What makes a nanobody fit methylmalonyl-CoA epimerase?

Which surface of the target does the binder cover? The target is a bacterial methylmalonyl-CoA epimerase, an enzyme that interconverts the two mirror-related forms of methylmalonyl-CoA. The patch combines a helix rich in alanine, with an arginine and a glutamate at its edge, and loops carrying asparagine, proline and aspartate.

Target sequence: MIKKIAHIAIAVNSVAEAAGFYAQQLGLKLTGKETVPHRKVTVGFIQLGETKIELVQPDAPDAPVARFLAERGPGLHHICFEVDDIEAEFQRLKDAGVRIVDPAPQPGADGTKAFFIHPKATGGVLIELSQKVQVLP

What covers it? A nanobody, a single antibody domain that makes contact through three loops, CDR1 to CDR3, and some framework residues. Numbering is sequential along each chain, not an antibody scheme.

Starting nanobody: EVQLVESGGGLVQTGGSLRLSCTASGSMSNIFAAGWYRQVPGTQYELVAGIIAKTRKTYEDSVKGRFTISRDNAKNTLYLQMNSLKPEDTGMYYCAGLQRKKSDASWGQGTQVTVSS

This is the structural model for those sequences.
Amino acid sequence: MIKKIAHIAIAVNSVAEAAGFYAQQLGLKLTGKETVPHRKVTVGFIQLGETKIELVQPDAPDAPVARFLAERGPGLHHICFEVDDIEAEFQRLKDAGVRIVDPAPQPGADGTKAFFIHPKATGGVLIELSQKVQVLP
Amino acid sequence: EVQLVESGGGLVQTGGSLRLSCTASGSMSNIFAAGWYRQVPGTQYELVAGIIAKTRKTYEDSVKGRFTISRDNAKNTLYLQMNSLKPEDTGMYYCAGLQRKKSDASWGQGTQVTVSS
Repeated sequence: MIKKIAHIAIAVNSVAEAAGFYAQQLGLKLTGKETVPHRKVTVGFIQLGETKIELVQPDAPDAPVARFLAERGPGLHHICFEVDDIEAEFQRLKDAGVRIVDPAPQPGADGTKAFFIHPKATGGVLIELSQKVQVLP
Repeated sequence: EVQLVESGGGLVQTGGSLRLSCTASGSMSNIFAAGWYRQVPGTQYELVAGIIAKTRKTYEDSVKGRFTISRDNAKNTLYLQMNSLKPEDTGMYYCAGLQRKKSDASWGQGTQVTVSS
């Protein structure tokens, strides 16, 4: 079951450069940053209540987000919804014949497991589903 | 589509220097992101250094302070200056470039760097 919008991700050339507009013109400051080595990106977080904006920069020419940026420039990349059971949602969508990008839920940022639904299935929007998989006291 | 040709590899002793060159067949100004990768046989390719969005340089931790990436748009060439070389730097070095309005990067054929004790 989808619980909320976990984040809206924006592809950017540089987190530091892009964060300036948010801070100066919208009063929205970075609340954290995380390198995700296996995706070859650095993610800047802007927490906004129950959801967040993720500014996603490539750290290598072969990062998948670099391909998006080279082709389209900076812009909205995907929307992520939080679910209560990622494995159940993956199987349900797979059984329904929905085209899924990933072969299985993958490690994501911020202590999550996640997978992407292919834009052909969604009318052109890249959608991520995620679940937080570790809560430490 | 851009073609990339590397040169400048070779055999060098520990502590020595090499400069790798990567010449592009098309305009370098059309390249959104470019970089140098290396592979030791039996391992995955790893990024050594990159230039992304024209100006943002990135380096693998083990080469910071020793290697410098640069580009010369007039010569359509990407460079990697490698100083204070170590035996651990031995490997095949590849140039890669991602053109604007393209979804896939172009790769060179590689140039061997061998650092002897």

How do the two meet? In the starting model, the binder's Phe32 and Leu98 lie against the target's helix around Ala66 and Ala70. Its Arg56 forms a salt bridge with the target's Asp59 and hydrogen-bonds to the backbone of Asn13 and Pro58. Its Tyr37 hydrogen-bonds to Asp62.

How is all this known? Nothing here was measured: the structures and the effects on binding are both computed predictions. Each mutant below is compared with the working design, the best so far, which at first is the starting nanobody.

How does G35T/L98V rate for affinity: positive, negative or null? Negative, most likely, and by a large margin. Leu98, in CDR3, packs against the target's Ala66 and Ala70, while Gly35, in CDR1, only grazes Pro61. The model finds no dependable placement for the mutant. Valine is smaller than leucine and threonine bulkier than glycine, so either change may spoil the fit. The working design stays.

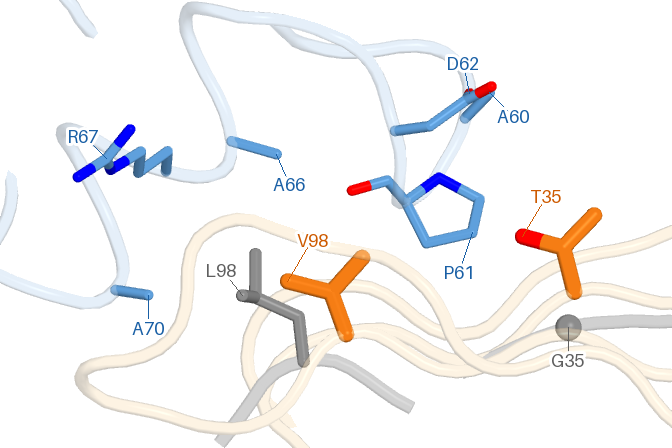
Close-up of G35T and L98V, with the old side chains gray, the new ones orange and target residues including Pro61, Ala66 and Ala70 blue. Throughout, dashed lines are the polar contacts of just the one model drawn; the discussion ignores those that don't recur across predictions.

In short, what is the expected effect of I52L/K101T on binding? It is expected to diminish binding greatly. In CDR2, Ile52 packs on the target's Pro58, Asp59 and Ala60; Leu52 gives up Pro58 and picks up Pro61. In CDR3, position 101 loses its backbone-to-backbone hydrogen bond with Ala70. That lost bond may matter, but the pair leaves the blame shared. The working design is unchanged.

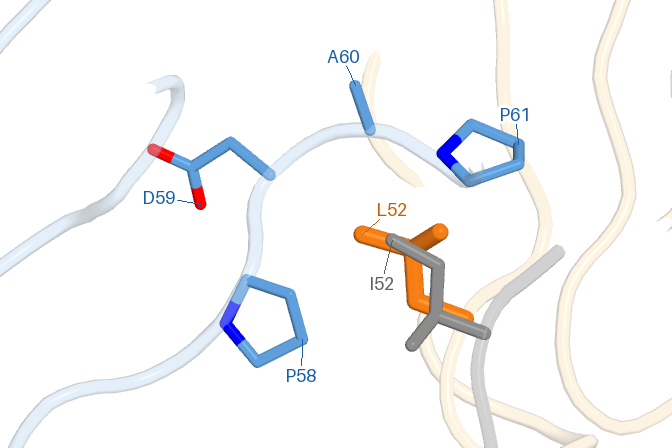
Close-up of I52L beside the target's Pro58, Asp59, Ala60 and Pro61.

Should one expect F32T/K101L to boost binding? No, a steep decline is predicted. Phe32, in CDR1, packs on the target's Asn13, Ala66, Leu69 and Ala70, and Lys101 holds Ala70 through its backbone. Neither contact survives in a pose the model trusts. Threonine is smaller than phenylalanine and has no aromatic ring, which probably costs packing, though K101L may contribute. The mutant is set aside.

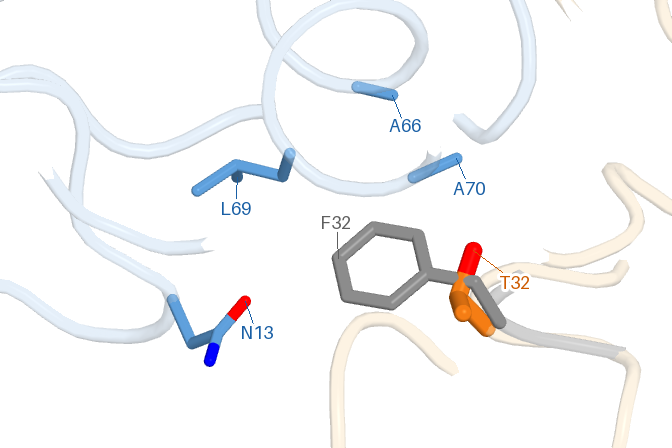
Close-up of F32T beside the target's Asn13, Ala66, Leu69 and Ala70.

Does F32N/T58L hurt or help the binder's hold on the target? It hurts, by a wide predicted margin. Asparagine replaces the same CDR1 ring with a small polar group, a poor match, one would infer, for the target's Ala66, Leu69 and Ala70. Thr58, in CDR2, makes only slight contact with Asp59, and its change to leucine can't be ruled out as a cause. The binding arrangement becomes uncertain, and the working design stands.

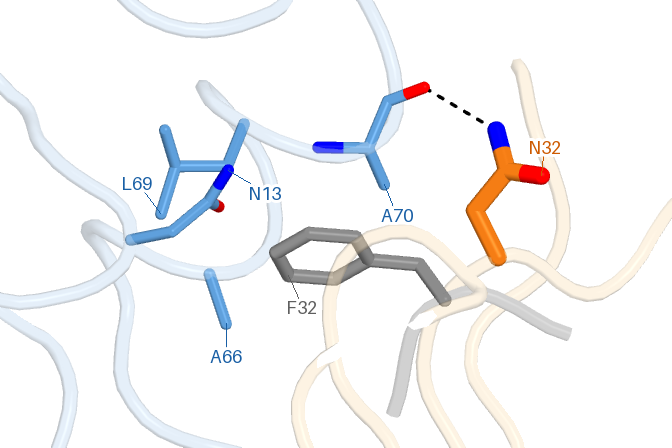
Close-up of F32N beside the target's Asn13, Ala66, Leu69 and Ala70.

Is the I52K/S103W mutant worth pursuing for binding? No, it is predicted to bind much worse. Ile52 sits on the target's Pro58, Asp59 and Ala60, and Ser103, in CDR3, lies against Arg67. Lysine puts a charge where a greasy side chain was, and tryptophan is far larger than serine. Either could upset the fit, and the model no longer commits to one. The working design carries on.

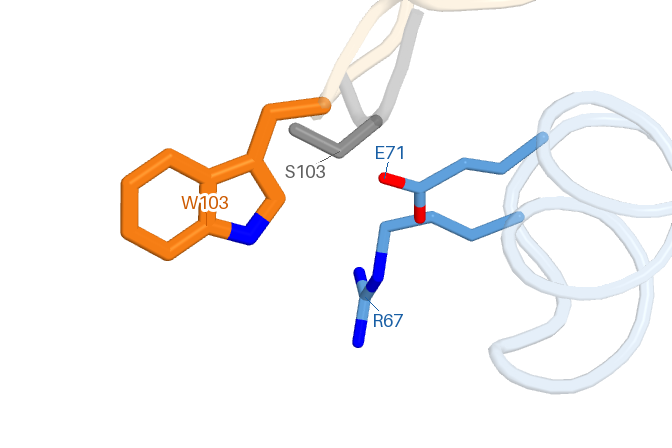
Close-up of S103W, laid onto the earlier design's pose, with the target's Arg67 and Glu71.

Would F32G/S103T be positive, negative or null for affinity? Negative, most likely, and strongly so. Glycine removes the whole side chain that covers the target's Asn13, Ala66, Leu69 and Ala70, which is the likelier source of harm. S103T is a modest change next to Arg67, but it was not tested alone. With no reliable pose for the mutant, the working design remains.

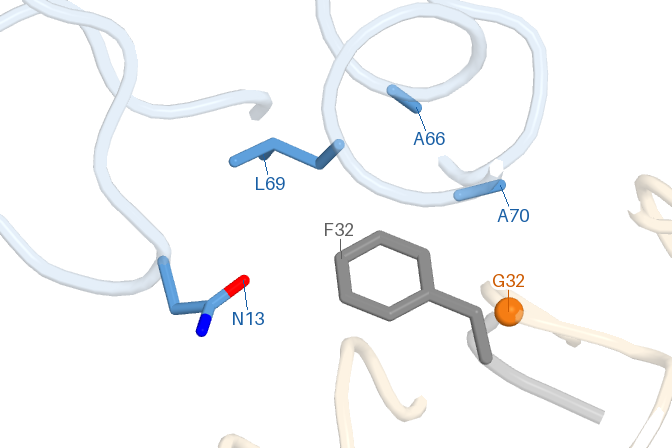
Close-up of F32G beside the target's Asn13, Ala66, Leu69 and Ala70.

What effect on binding is expected of F32Y/G35D? A large loss is expected. Tyrosine keeps the ring that faces the target's helix and adds a hydroxyl. Aspartate brings bulk and negative charge to position 35, where glycine just brushes Pro61 and the target's Asp62 is close by in sequence. Charge repulsion is possible, but the model offers no trustworthy contacts to show it, and the two changes are not separated. The working design keeps Phe32 and Gly35.

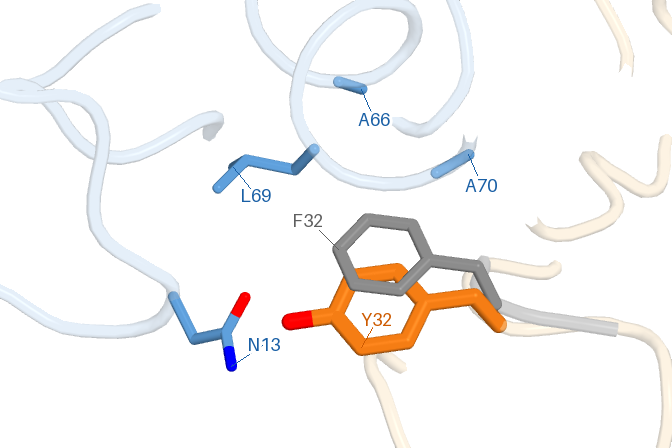
Close-up of F32Y, laid onto the earlier design's pose, with the target's Asn13, Ala66, Leu69 and Ala70.

Should F32W/L98T be expected to improve binding? No, a sharp decline is likely. Both residues lean on the target's helix: Phe32 on Ala66, Leu69 and Ala70, and Leu98 on Ala66 and Ala70. Tryptophan is larger than phenylalanine, while threonine is smaller and more polar than leucine. The model loses its grip on the complex, and which change does it stays open. The working design is kept.

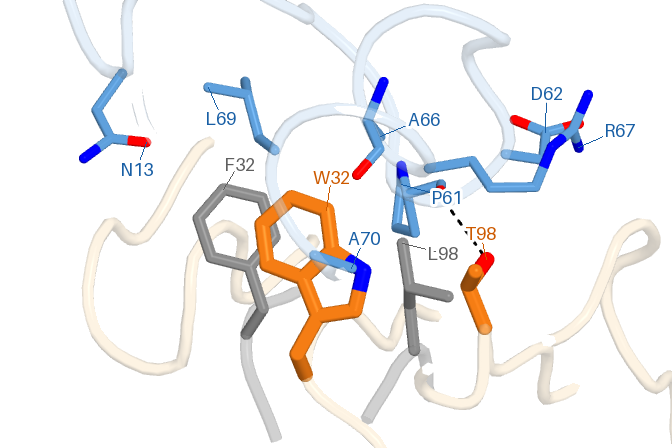
Close-up of F32W and L98T, with target residues including Asn13, Ala66, Leu69 and Ala70.

Does R56V/L98G help or hurt? It hurts, and severely, according to the prediction. Arg56, in CDR2, makes the salt bridge with the target's Asp59 and bonds to the backbone of Asn13 and Pro58; uncharged valine can form no salt bridge. Glycine, meanwhile, strips away Leu98's side chain. Each loss is plausible as a cause, and no settled pose remains. The working design holds.

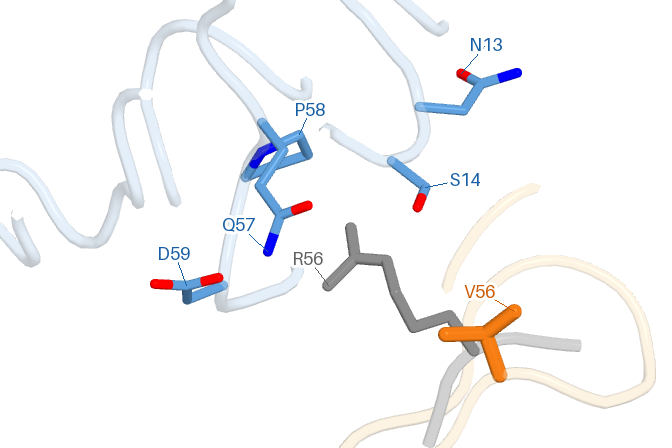
Close-up of R56V, laid onto the earlier design's pose, with the target's Asn13, Ser14, Gln57, Pro58 and Asp59.

Is L98E/K101R worth pursuing? Not on this evidence: much weaker binding is predicted. Glutamate puts a negative charge where leucine packs on the target's Ala66 and Ala70, a poor exchange for a nonpolar surface. Arginine keeps the positive charge of Lys101, so it looks the milder change, though that is only an inference. The pose is again unreliable, and the working design stays put.

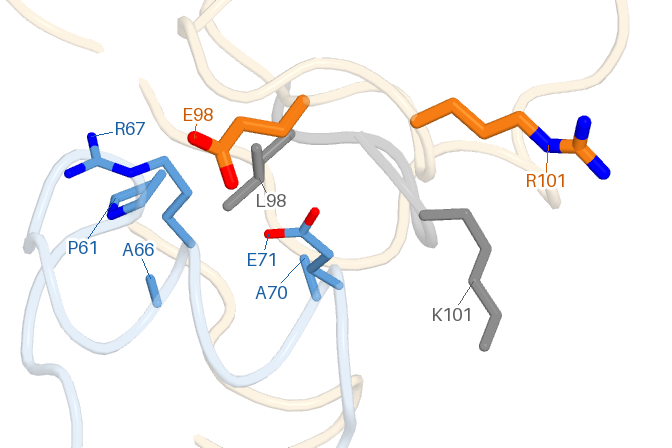
Close-up of L98E and K101R, laid onto the earlier design's pose, with target residues including Ala66, Arg67, Ala70 and Glu71.

How does K101G/K102G rate? Null, most likely. Gly101 keeps the backbone-to-backbone bond with the target's Ala70, which needs no particular side chain. Gly102 still lightly touches Glu71 but leaves Arg67 and Ala70, and Ser103 loses its packing on Arg67. Those lysine side chains therefore seem to add little. With no clear gain, the working design retains both lysines.

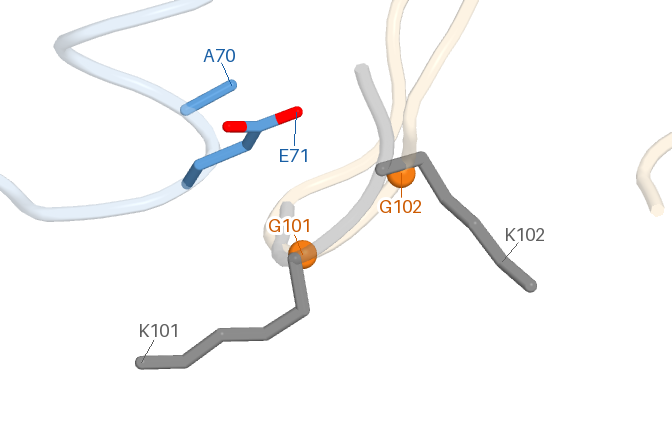
Close-up of K101G and K102G beside the target's Ala70 and Glu71.

And what is the expected effect of F32Y/K102G? It is expected to enhance binding. Tyr32 still packs on the target's Ala66, Leu69 and Ala70, and now hydrogen-bonds to Asn13. Gly102 keeps a faint touch on Glu71, while Ser103 again leaves Arg67. The new polar contact is a likely reason for the gain, though the changes came together. This mutant becomes the working design, with Tyr32 and Gly102.

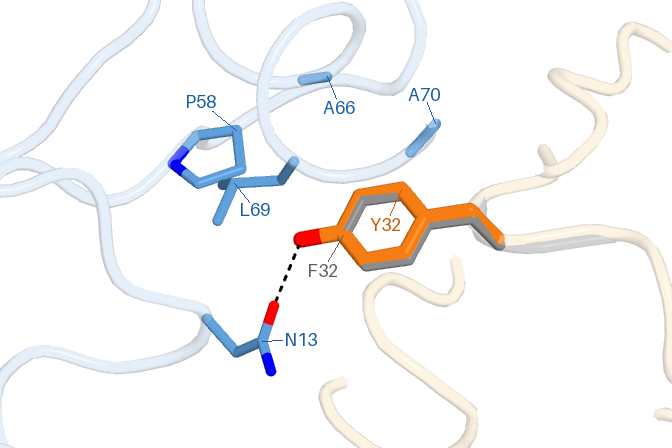
Close-up of F32Y with the target's Asn13, Pro58, Ala66, Leu69 and Ala70.

Should Y32F/R56Y give a further boost? No, a decline is predicted. Phe32 packs on the target's Leu69 and Ala70 but loses the hydrogen bond to Asn13. Tyr56 reaches Asn13, Ser14 and Glu17, bonding with the last, but gives up the salt bridge with Asp59. Thr58 gains a bond to Asp59's backbone, evidently without making up the difference. The working design keeps Tyr32 and Arg56.

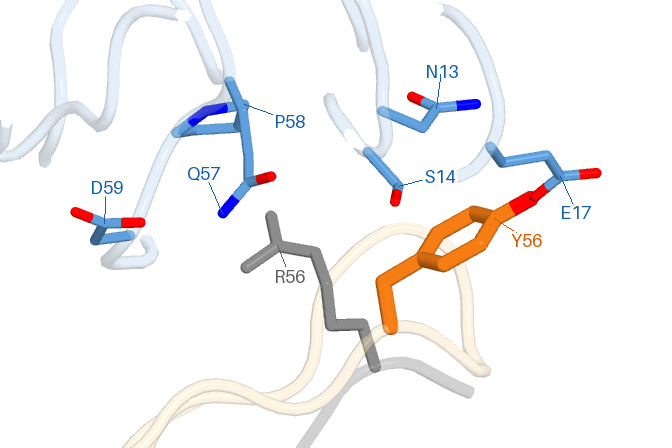
Close-up of R56Y with target residues including Asn13, Glu17, Pro58 and Asp59.

Does Q99P/A105V hurt or help? It helps, the model predicts. Both positions are in CDR3. Gln99 hardly meets the target's Ala70, whereas Pro99 forms a hydrogen bond from its backbone to Arg67. Ala105 has no steady contact, and the larger Val105 packs on Asp62. Added contact at both places fits the gain, with the credit undivided. Both changes join the working design.

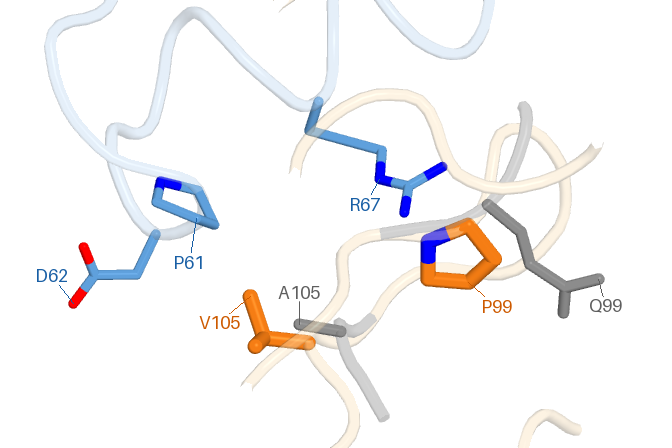
Close-up of Q99P and A105V beside the target's Pro61, Asp62 and Arg67.

Is A34F/G102A worth pursuing for binding? Not for binding, which is predicted to be about the same. Phe34, in CDR1, touches the target's Pro61 as lightly as Ala34 did, so its extra size seems to find little to hold. Ala102 loses faint contacts with Arg67 and Glu71, while Lys101 regains its backbone bond with Ala70. The working design is left alone.

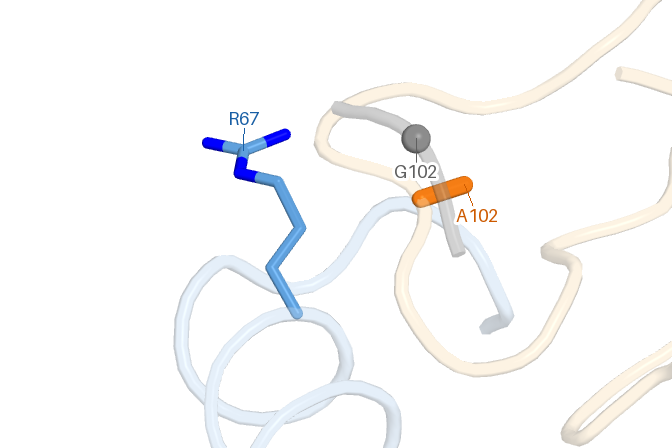
Close-up of G102A beside the target's Arg67.

Is R56N/G102L positive, negative or null for affinity? Negative, most likely. Asn56 keeps a hydrogen bond to the backbone of the target's Asn13 but loses the one to Pro58 and the salt bridge with Asp59, since asparagine is uncharged. Leu102 merely skims Glu71. New bonds from Thr58 and Lys101 do not appear to compensate. The working design holds on to Arg56 and Gly102.

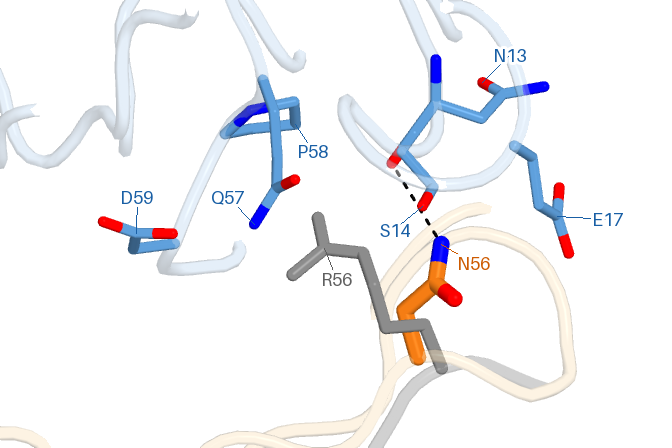
Close-up of R56N with target residues including Asn13, Gln57, Pro58 and Asp59.

What does G35Q/A53Y do to expected binding? It is expected to diminish it greatly. Gly35 sits lightly by the target's Pro61, and Ala53, in CDR2, packs on Asn13. Both replacements are much larger, so crowding is a reasonable suspicion at either site. The model gives no firm pose to confirm it, and the working design is untouched.

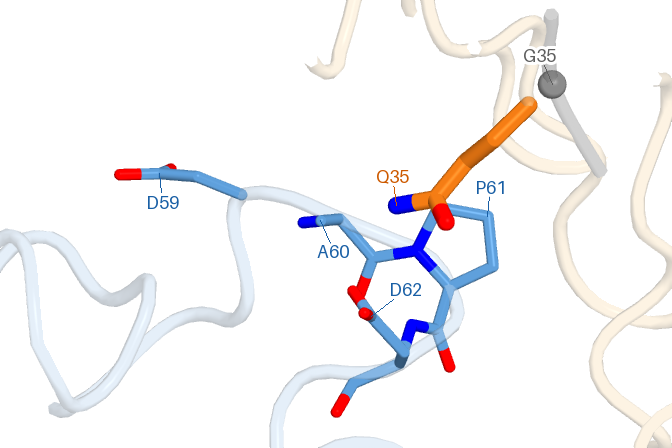
Close-up of G35Q, laid onto the earlier design's pose, with the target's Asp59, Ala60, Pro61 and Asp62.

Should A33V/G102L be expected to strengthen binding? No, a large drop is likely. Val33, in CDR1, packs on the target's Ala60 as well as Pro61, and Ser103 regains Arg67. Yet Tyr37 loses its bond to the backbone of Asp62, Ile52 leaves Ala60 and Ala53 leaves Asn13. These losses hardly seem enough to explain so big a fall. The working design stays as it is.

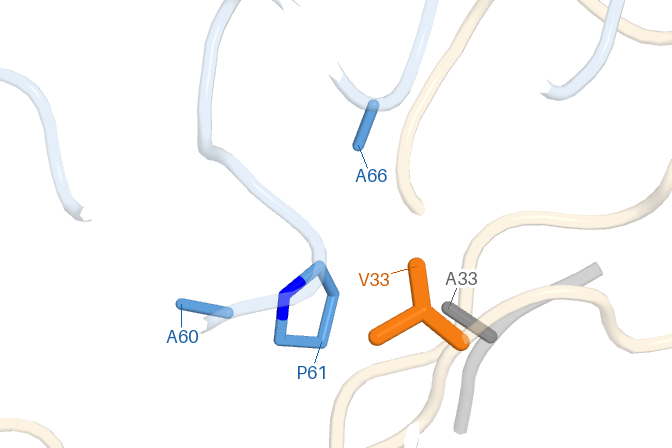
Close-up of A33V beside the target's Ala60, Pro61 and Ala66.

Which design ends up best? It is the one carrying F32Y, Q99P, K102G and A105V, predicted to bind far better than the starting nanobody, through an interface modelled with moderate confidence.

Best design: EVQLVESGGGLVQTGGSLRLSCTASGSMSNIYAAGWYRQVPGTQYELVAGIIAKTRKTYEDSVKGRFTISRDNAKNTLYLQMNSLKPEDTGMYYCAGLPRKGSDVSWGQGTQVTVSS

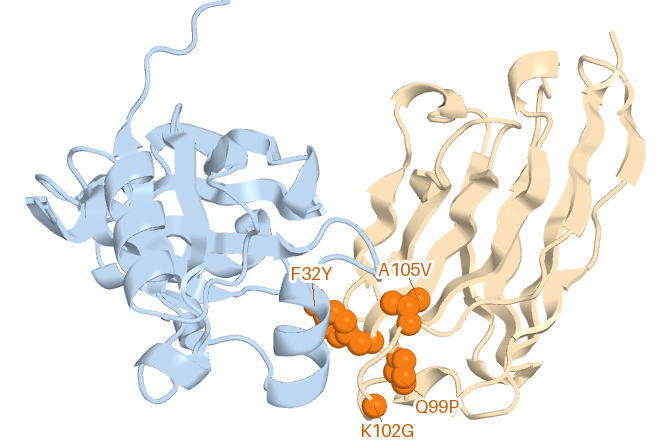
The whole final complex, with the target pale blue, the binder pale orange and the side chains that differ from the start shown as orange spheres.

What, then, does this target want from a binder? The predictions favor an aromatic residue at position 32, against the helix at Ala66, Leu69 and Ala70. Tyrosine looks best because it can also bond with Asn13; small or polar replacements all sit in failing pairs, and tryptophan was tried only alongside L98T. Position 98 seems to want leucine: valine, threonine, glycine and glutamate all fare badly, though never alone.

Position 56 favors arginine, whose positive charge answers Asp59; valine, tyrosine and asparagine all come with losses. Ile52 is best left in place, since leucine and lysine both appear in much weaker mutants. At position 101 the backbone bond to Ala70 seems to matter more than the side chain, as glycine keeps it. Position 102 tolerates glycine or alanine, while leucine appears only in losing pairs. Pro99 and Val105 are worth keeping together, as neither was tested apart.

What should be avoided? Bulk or charge at Gly35 is a poor bet, since threonine, aspartate and glutamine all accompany large losses. Larger residues at 33 and 53 are doubtful too, on thinner evidence. Because nearly every change came with a partner, these are leanings to test singly, not settled rules.